# Mutations in a minibinder against a ChrR-like cupin domain-containing protein

Target, a ChrR-like cupin domain-containing protein: MPKIFPGLGALDLAAVTFEPFRHGVEIARLSGEGDKGETALLRYAPGASVPMHEHTGLETILVLSGSQSDDDGTYRAGDLVLNHPGSRHRVWSEEGCTVLISWAAPVRILGEG

Starting binder: SDAEDFMSFIRAFMRAHVTVVKMRATSGEEKAYYRREAEKVIRFLQRLGRKNPKLAPLTQAIISFLRANM

Modelled complex:
């Protein structure tokens, strides 16, 4: 059984309430007010993906468990990913993952392009 | 509690994010101000990781992130 990131073992992320966010992706919102952006936990089911999207503000992702992939690589627990404004990628998670994410503005989904 | 400590970590993570944004976008005295803010966040994370060792791998990841941008 995959374990939640060791530093969070005693916190038991299983008790965190997640709600639907996108197909195959759930969200637990932790902080976010006004125009200062949002900090949340995202949980990808195995096989989930997010289509090509553009980051409209700085996005910082800390992988807590499992792995998350884009065309540039696969990121695992403890890895921190920085996505700059204007950058684009598609993301998927073969085994599923939980990440801590902070972003200044929601990404813009670019459709099937 | 562990829950309170995790929320403290979340706040520090968000502060680190904003601080790095500002350090990369500014220069001169303004950048120096945000570099000092980064140092404050680092010290807080060091204390938090000592207080709650379960968070130490997470606090160290963010400390490294801040230092790489200073």
């Amino acid at each position: 059984m995959p374990k939640i990131f060791p530093g969070l073992g005693a916190l038991d992320l299983a008790a965190v309430t997640f709600e639907p966010f996108r197909h195959g992706v759930e969200i637990a919102r932790l902080s976010g007010e006004g125009d200062k952006g949002e900090t949340a936990l995202l949980r990808y089911a195995p096989g989930a993906s997010v289509p090509m999207h553009e980051h409209t503000g700085l996005e910082t992702i800390l992988v807590l468990s499992g792995s998350q992939s884009d065309d540039d690589g696969t990121y695992r627990a403890g890895d921190l990913v920085l996505n700059h404004p204007g950058s684009r990628h598609r993301v998927w998670s073969e085994e599923g993952c939980t990440v801590l994410i902070s972003w200044a503005a929601p990404v813009r989904i670019l459709g099937e392009g | 509690s562990d829950a309170e400590d995790f929320m403290s970590f979340i706040r520090a993570f968000m502060r680190a994010h904003v601080t790095v944004v500002k350090m990369r976008a500014t220069s001169g005295e303004e950048k120096a101000y945000y570099r000092r803010e980064a140092e404050k966040v680092i010290r807080f994370l060091q204390r938090l990781g000592r207080k709650n060792p379960k968070l130490a791998p997470l606090t160290q990841a963010i400390i490294s992130f801040l230092r790489a941008n200073m």

All structures and binding effects described here were predicted, and none were measured.

(1) The first mutant carried L58→G in binder helix 3, where the leucine had rested against target F5, L8 and L64. Its predicted binding trailed that of the starting design, which remained the running best. The mutant could not be placed reliably on the target. Glycine has no side chain and tends to loosen helices, so both packing and helix stability may have suffered.

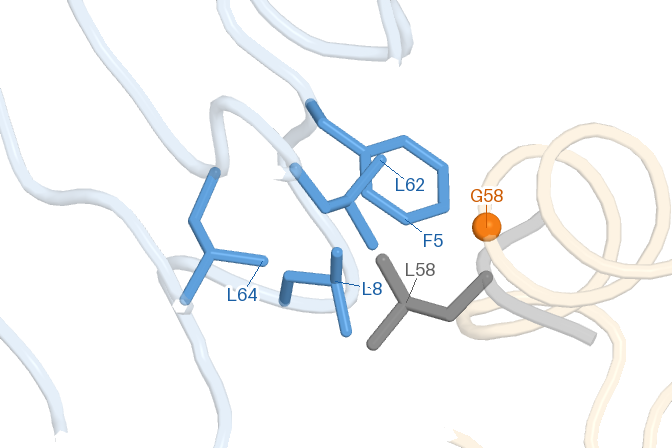
Binder L58→G beside target F5, L8, L62 and L64, with the old side chain in gray, the new residue in orange and target residues in blue. Throughout, dashed lines are the polar contacts of just the one model drawn; the text goes by what most predictions agree on, which may be fewer bonds.

(2) K54→R changed a helix 3 lysine that had touched target G7 and shared a backbone-to-backbone hydrogen bond with it. The mutation seemed not to matter for predicted binding and was not kept. Arginine still touched G7 but lacked the bond. Elsewhere, binder R24 gained a hydrogen bond to target H84, while packing against target T60 and L8 thinned, so gains and losses may have cancelled.

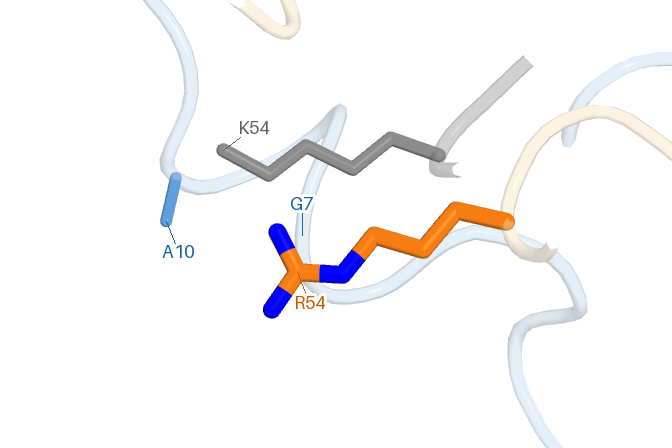
Binder K54→R near target G7 and A10.

(3) This mutant combined F6→D in helix 1 with L55→P in helix 3. Binder F6 had lain against target L8 and L11, while L55 had only grazed target G7 and L8. The pair was predicted to underperform the running best and was dropped. No dependable bound arrangement emerged. A charge among leucines or a proline within a helix could each have been responsible.

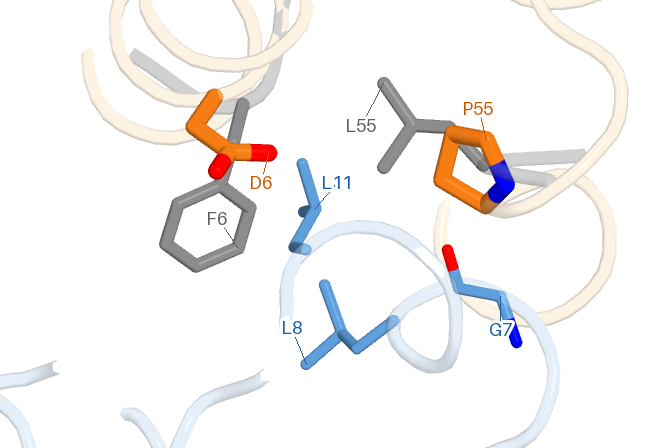
Binder F6→D and L55→P, overlaid on the earlier design's pose, with target G7, L8 and L11.

(4) D2→A shortened a helix 1 residue that had contacted target L11. Modelled binding resembled that of the running best, so aspartate stayed. Alanine only brushed target G9, and the binder shifted, gaining a hydrogen bond from its R24 to target H84 while losing some packing against target T60, G7 and L8. The aspartate's contact apparently contributed little.

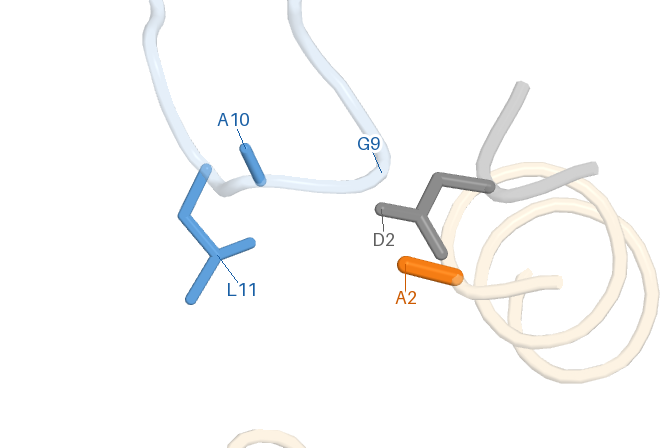
Binder D2→A with target G9, A10 and L11.

(5) F65→M replaced a helix 3 ring that had sat on the target strand residues T60, L80 and L82. The mutation seemed to help predicted binding greatly, and this mutant became the running best. Methionine touched the same residues. Binder H17 now reached target W103 and binder V20 reached target L58, while some contacts with target G7, L8 and L11 disappeared. A flexible side chain probably fitted this surface better than a rigid ring and let helix 1 settle.

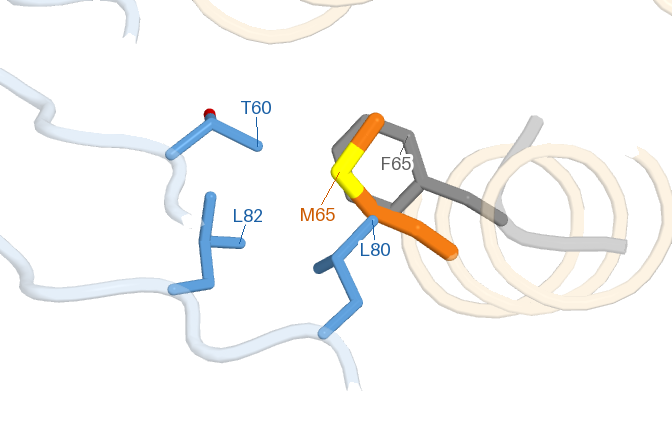
Binder F65→M against target T60, L80 and L82.

(6) L58→Y altered a binder leucine that by now lay against target L62 and L64. The mutant was predicted to outperform the running best and took its place. Tyrosine kept those contacts, added target G78 and hydrogen-bonded to the backbone of target L64, while binder F6 gained target L13. The ring plausibly covered this hydrophobic patch more fully, although this comparison could not separate the ring from its hydroxyl.

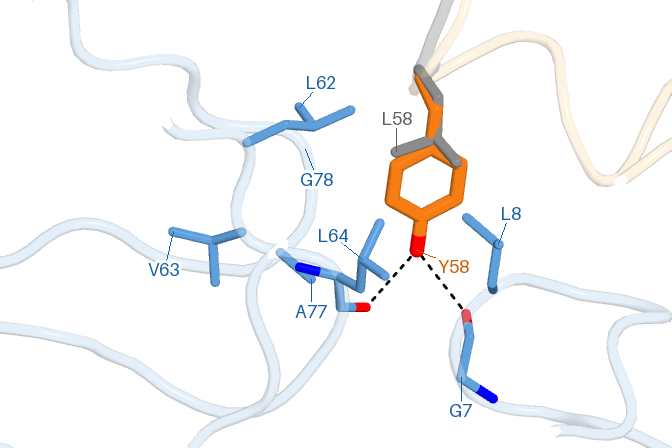
Binder L58→Y among target residues including L62, V63, L64 and G78.

(7) F6→I exchanged the helix 1 phenylalanine that had nestled among target L8, L11 and L13. Computed binding fell far behind that of the running best, and the mutation was discarded. Isoleucine reached only L8. Hydrophobic character alone appeared insufficient here, probably because a shorter, branched side chain could not span the leucines as the ring had.

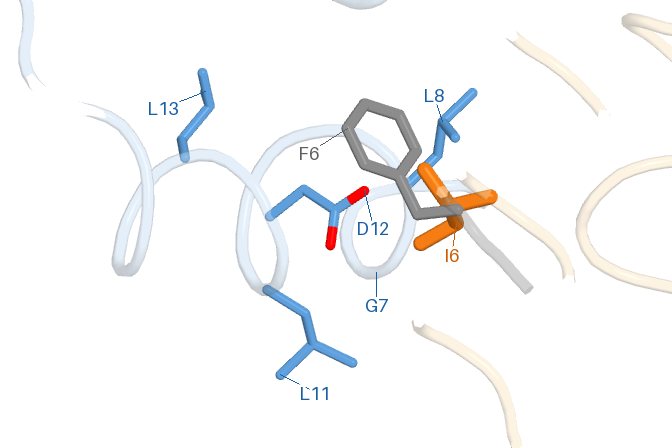
Binder F6→I with nearby target residues, including L8, L11 and L13.

(8) V18→E put a charge at a helix 1 position that had no lasting contact with the target. It seemed to improve predicted binding and was carried forward. Glutamate made no lasting contact either, so the contacts did not explain the gain. One possibility is that glutamate, which suits helices and solvent better than valine does, steadied the binder itself.

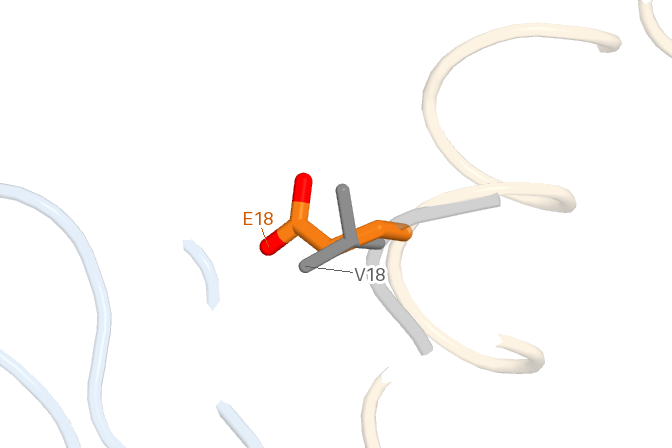
Binder V18→E, with no target residue close enough to be drawn.

(9) F13→I changed a helix 1 residue that had spread across the target strands at T39, T60, L62, L100, I101 and S102. In the prediction, this mutant underperformed the running best by a wide margin, and phenylalanine was retained. No trustworthy placement on the target was found. The broad ring likely served as a central anchor, filling a space that isoleucine could not.

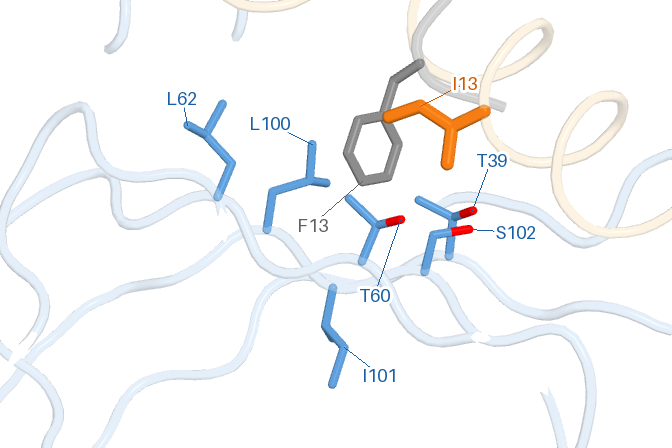
Binder F13→I with target T39, T60, L62, L100, I101 and S102.

(10) K54→L removed the charge from a binder residue that now only skimmed target L8. Predicted binding was much like that of the running best, which stayed unchanged. Leucine found no steady partner, and binder I10 lost its contact with target L100. Together with the arginine mutant, this suggested that position 54 was peripheral to the interface.

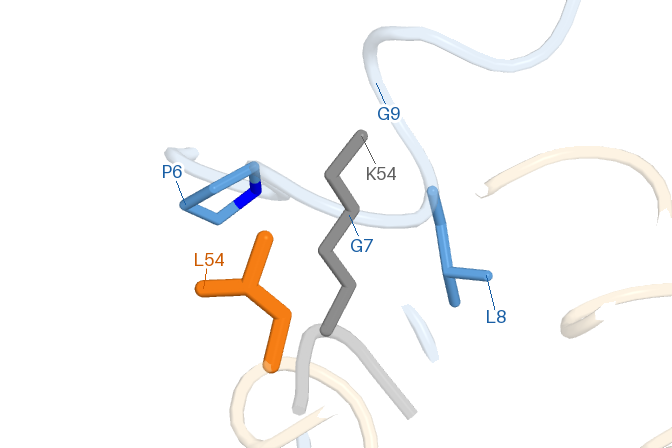
Binder K54→L beside target P6, G7, L8 and G9.

(11) Y58→W enlarged the binder ring that had touched target L62, L64 and G78 and hydrogen-bonded to the L64 backbone. The mutation seemed to hurt modelled binding severely and was rejected. Tryptophan kept the leucine contacts but lost G78 and the bond. Binder I62 also parted from target L62, and binder M65 from target T60, suggesting that the bulkier ring disturbed the seating of helix 3.

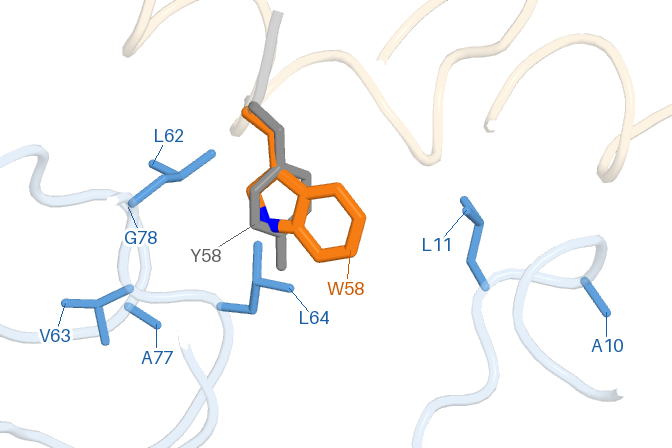
Binder Y58→W among target residues including L62, L64, A77 and G78.

(12) H17→V replaced a helix 1 histidine that had contacted target L58, T60, S102 and W103 and formed a hydrogen bond with T60. The mutant was predicted to bind far more poorly than the running best and was set aside. Its position on the target was uncertain. Valine is shorter and has no side-chain hydrogen-bonding group, which probably left it ill suited to this partly polar site.

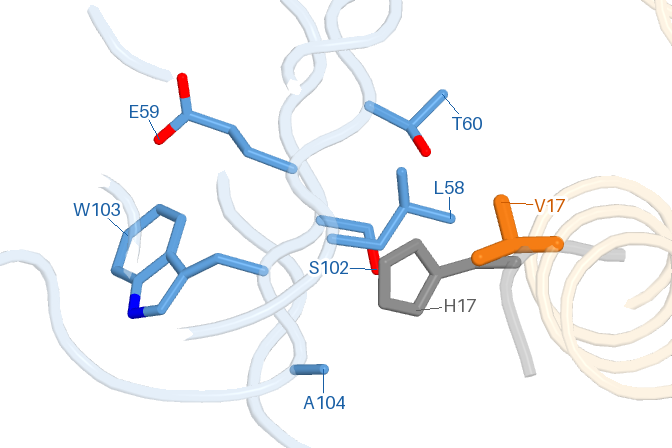
Binder H17→V with target L58, E59, T60, S102, W103 and A104.

(13) H17→L was paired with A61→Y. Binder H17 had occupied the site around target T60 just described, and A61 in helix 3 had touched target L80. Expected binding lagged far behind that of the running best, and neither mutation was kept. The complex could not be modelled with confidence. Losing the histidine's hydrogen bond would fit the valine result, but tyrosine might also have crowded target L80, so neither change could be blamed alone.

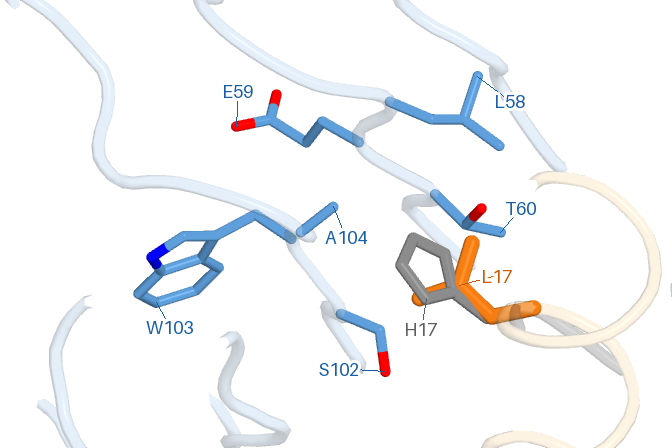
Binder H17→L, overlaid on the earlier design's pose, near target L58, T60, S102 and W103.

(14) F9→L and R24→A came together in helix 1. Binder F9 had leaned on target L62 and L100, and R24 had hydrogen-bonded to target H84. The pair seemed to help predicted binding, and the mutant became the running best. Neither new residue held a steady target contact. Binder F6 gained target L64, while binder F13 lost target T39. Less bulk may have let neighbouring side chains settle, but the contacts offered no clear explanation, and the credit could not be divided.

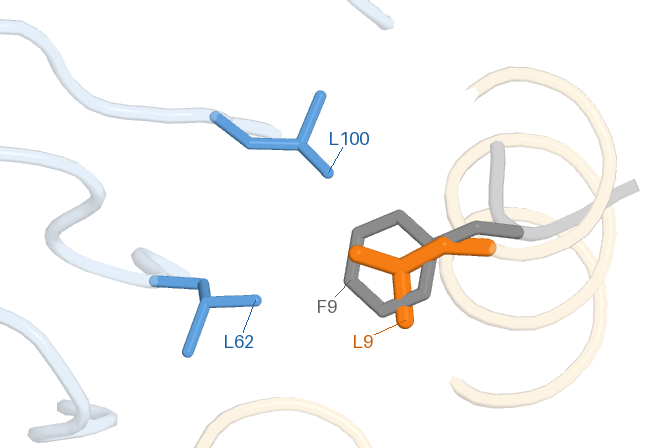
Binder F9→L near target L62 and L100.

(15) Y58→F removed the hydroxyl from the binder tyrosine, which had lain against target L62, L64 and G78 and bonded to the L64 backbone. This mutant roughly matched the running best in computed binding, and tyrosine stayed. Phenylalanine preserved the packing without the hydrogen bond, although binder F6 lost target L13. The earlier gain from tyrosine therefore probably owed more to the ring's size and shape than to its hydroxyl.

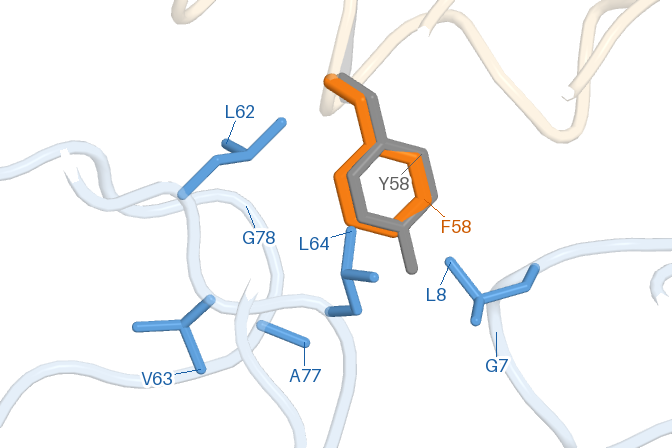
Binder Y58→F among target residues including L62, V63, L64 and G78.

(16) M65→F restored the starting residue where binder methionine had been touching target L80 and L82. Predicted binding trailed that of the running best, so methionine remained. The ring contacted those residues and target T60 as well, but binder H17 lost its packing against T60. As with the opposite swap, the result suggested that a ring here interfered with the seating of helix 1.

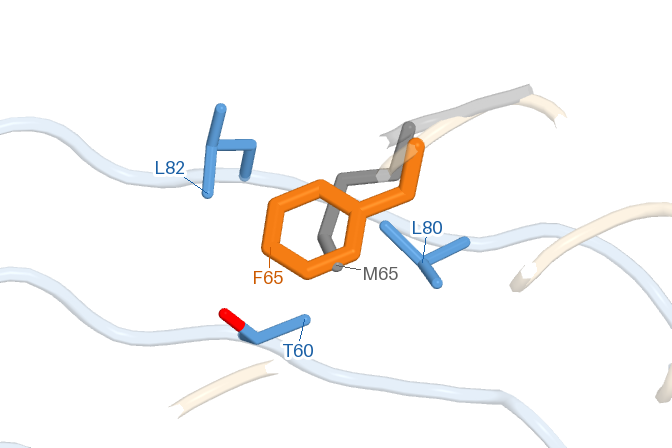
Binder M65→F against target T60, L80 and L82.

(17) P57→M replaced a helix 3 proline that had made only glancing contact with target G78. The mutation seemed to make little difference to modelled binding and was not adopted. Methionine did settle against target A77 and G78. These loop contacts may have been too exposed to repay the cost of ordering a long, flexible side chain.

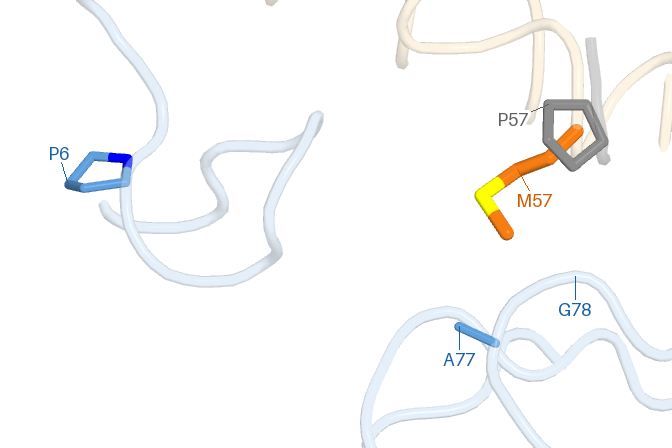
Binder P57→M with target P6, A77 and G78.

(18) D2→L placed a hydrophobic side chain where the binder aspartate had most recently touched target L8. The mutant was predicted to bind about as well as the running best and did not replace it. Leucine contacted target L11 instead. As with alanine, the change was tolerated, perhaps because a residue so near the chain's end was only loosely held.

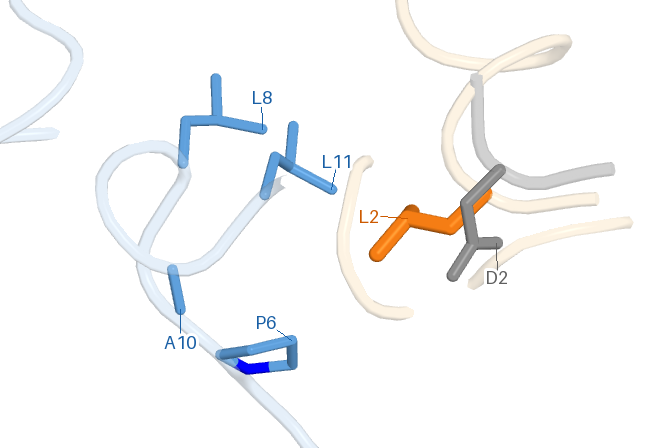
Binder D2→L with target P6, L8, A10 and L11.

The best design overall was mutant 14, which carried F9→L, V18→E, R24→A, L58→Y and F65→M. It was predicted to bind far better than the starting design, and its interface was modelled with confidence.

Its sequence: SDAEDFMSLIRAFMRAHETVVKMAATSGEEKAYYRREAEKVIRFLQRLGRKNPKLAPYTQAIISMLRANM

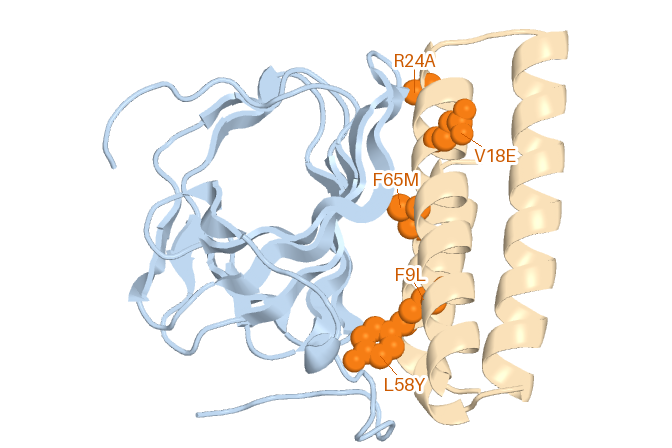
The whole final complex, with the target in pale blue, the binder in pale orange and the side chains that differ from the start as orange spheres.

The predictions favored a binder that laid helices 1 and 3 across the target's largely hydrophobic strands. On helix 1, they favored phenylalanine at position 6, against target L11, L13 and L64, and at position 13, against target T60, L62 and L100 through S102. Histidine at binder position 17 supplied both packing and a hydrogen bond to target T60. On helix 3, they favored tyrosine or phenylalanine at position 58, over target L62, L64 and G78, and flexible methionine at position 65, over target L80 and L82. Binder I10, M14, V20, V21 and I62 added packing but were never varied.

Around this core, the predictions favored glutamate at binder position 18 and the combination of L9 with A24, and were indifferent to the changes tried at positions 2, 54 and 57. They argued against isoleucine at 6 or 13, valine at 17, glycine or tryptophan at 58 and phenylalanine at 65, as well as the pairs D6 with P55 and L17 with Y61. At the core positions, predicted binding appeared to depend more on a side chain of fitting shape than on added bulk or hydrophobicity.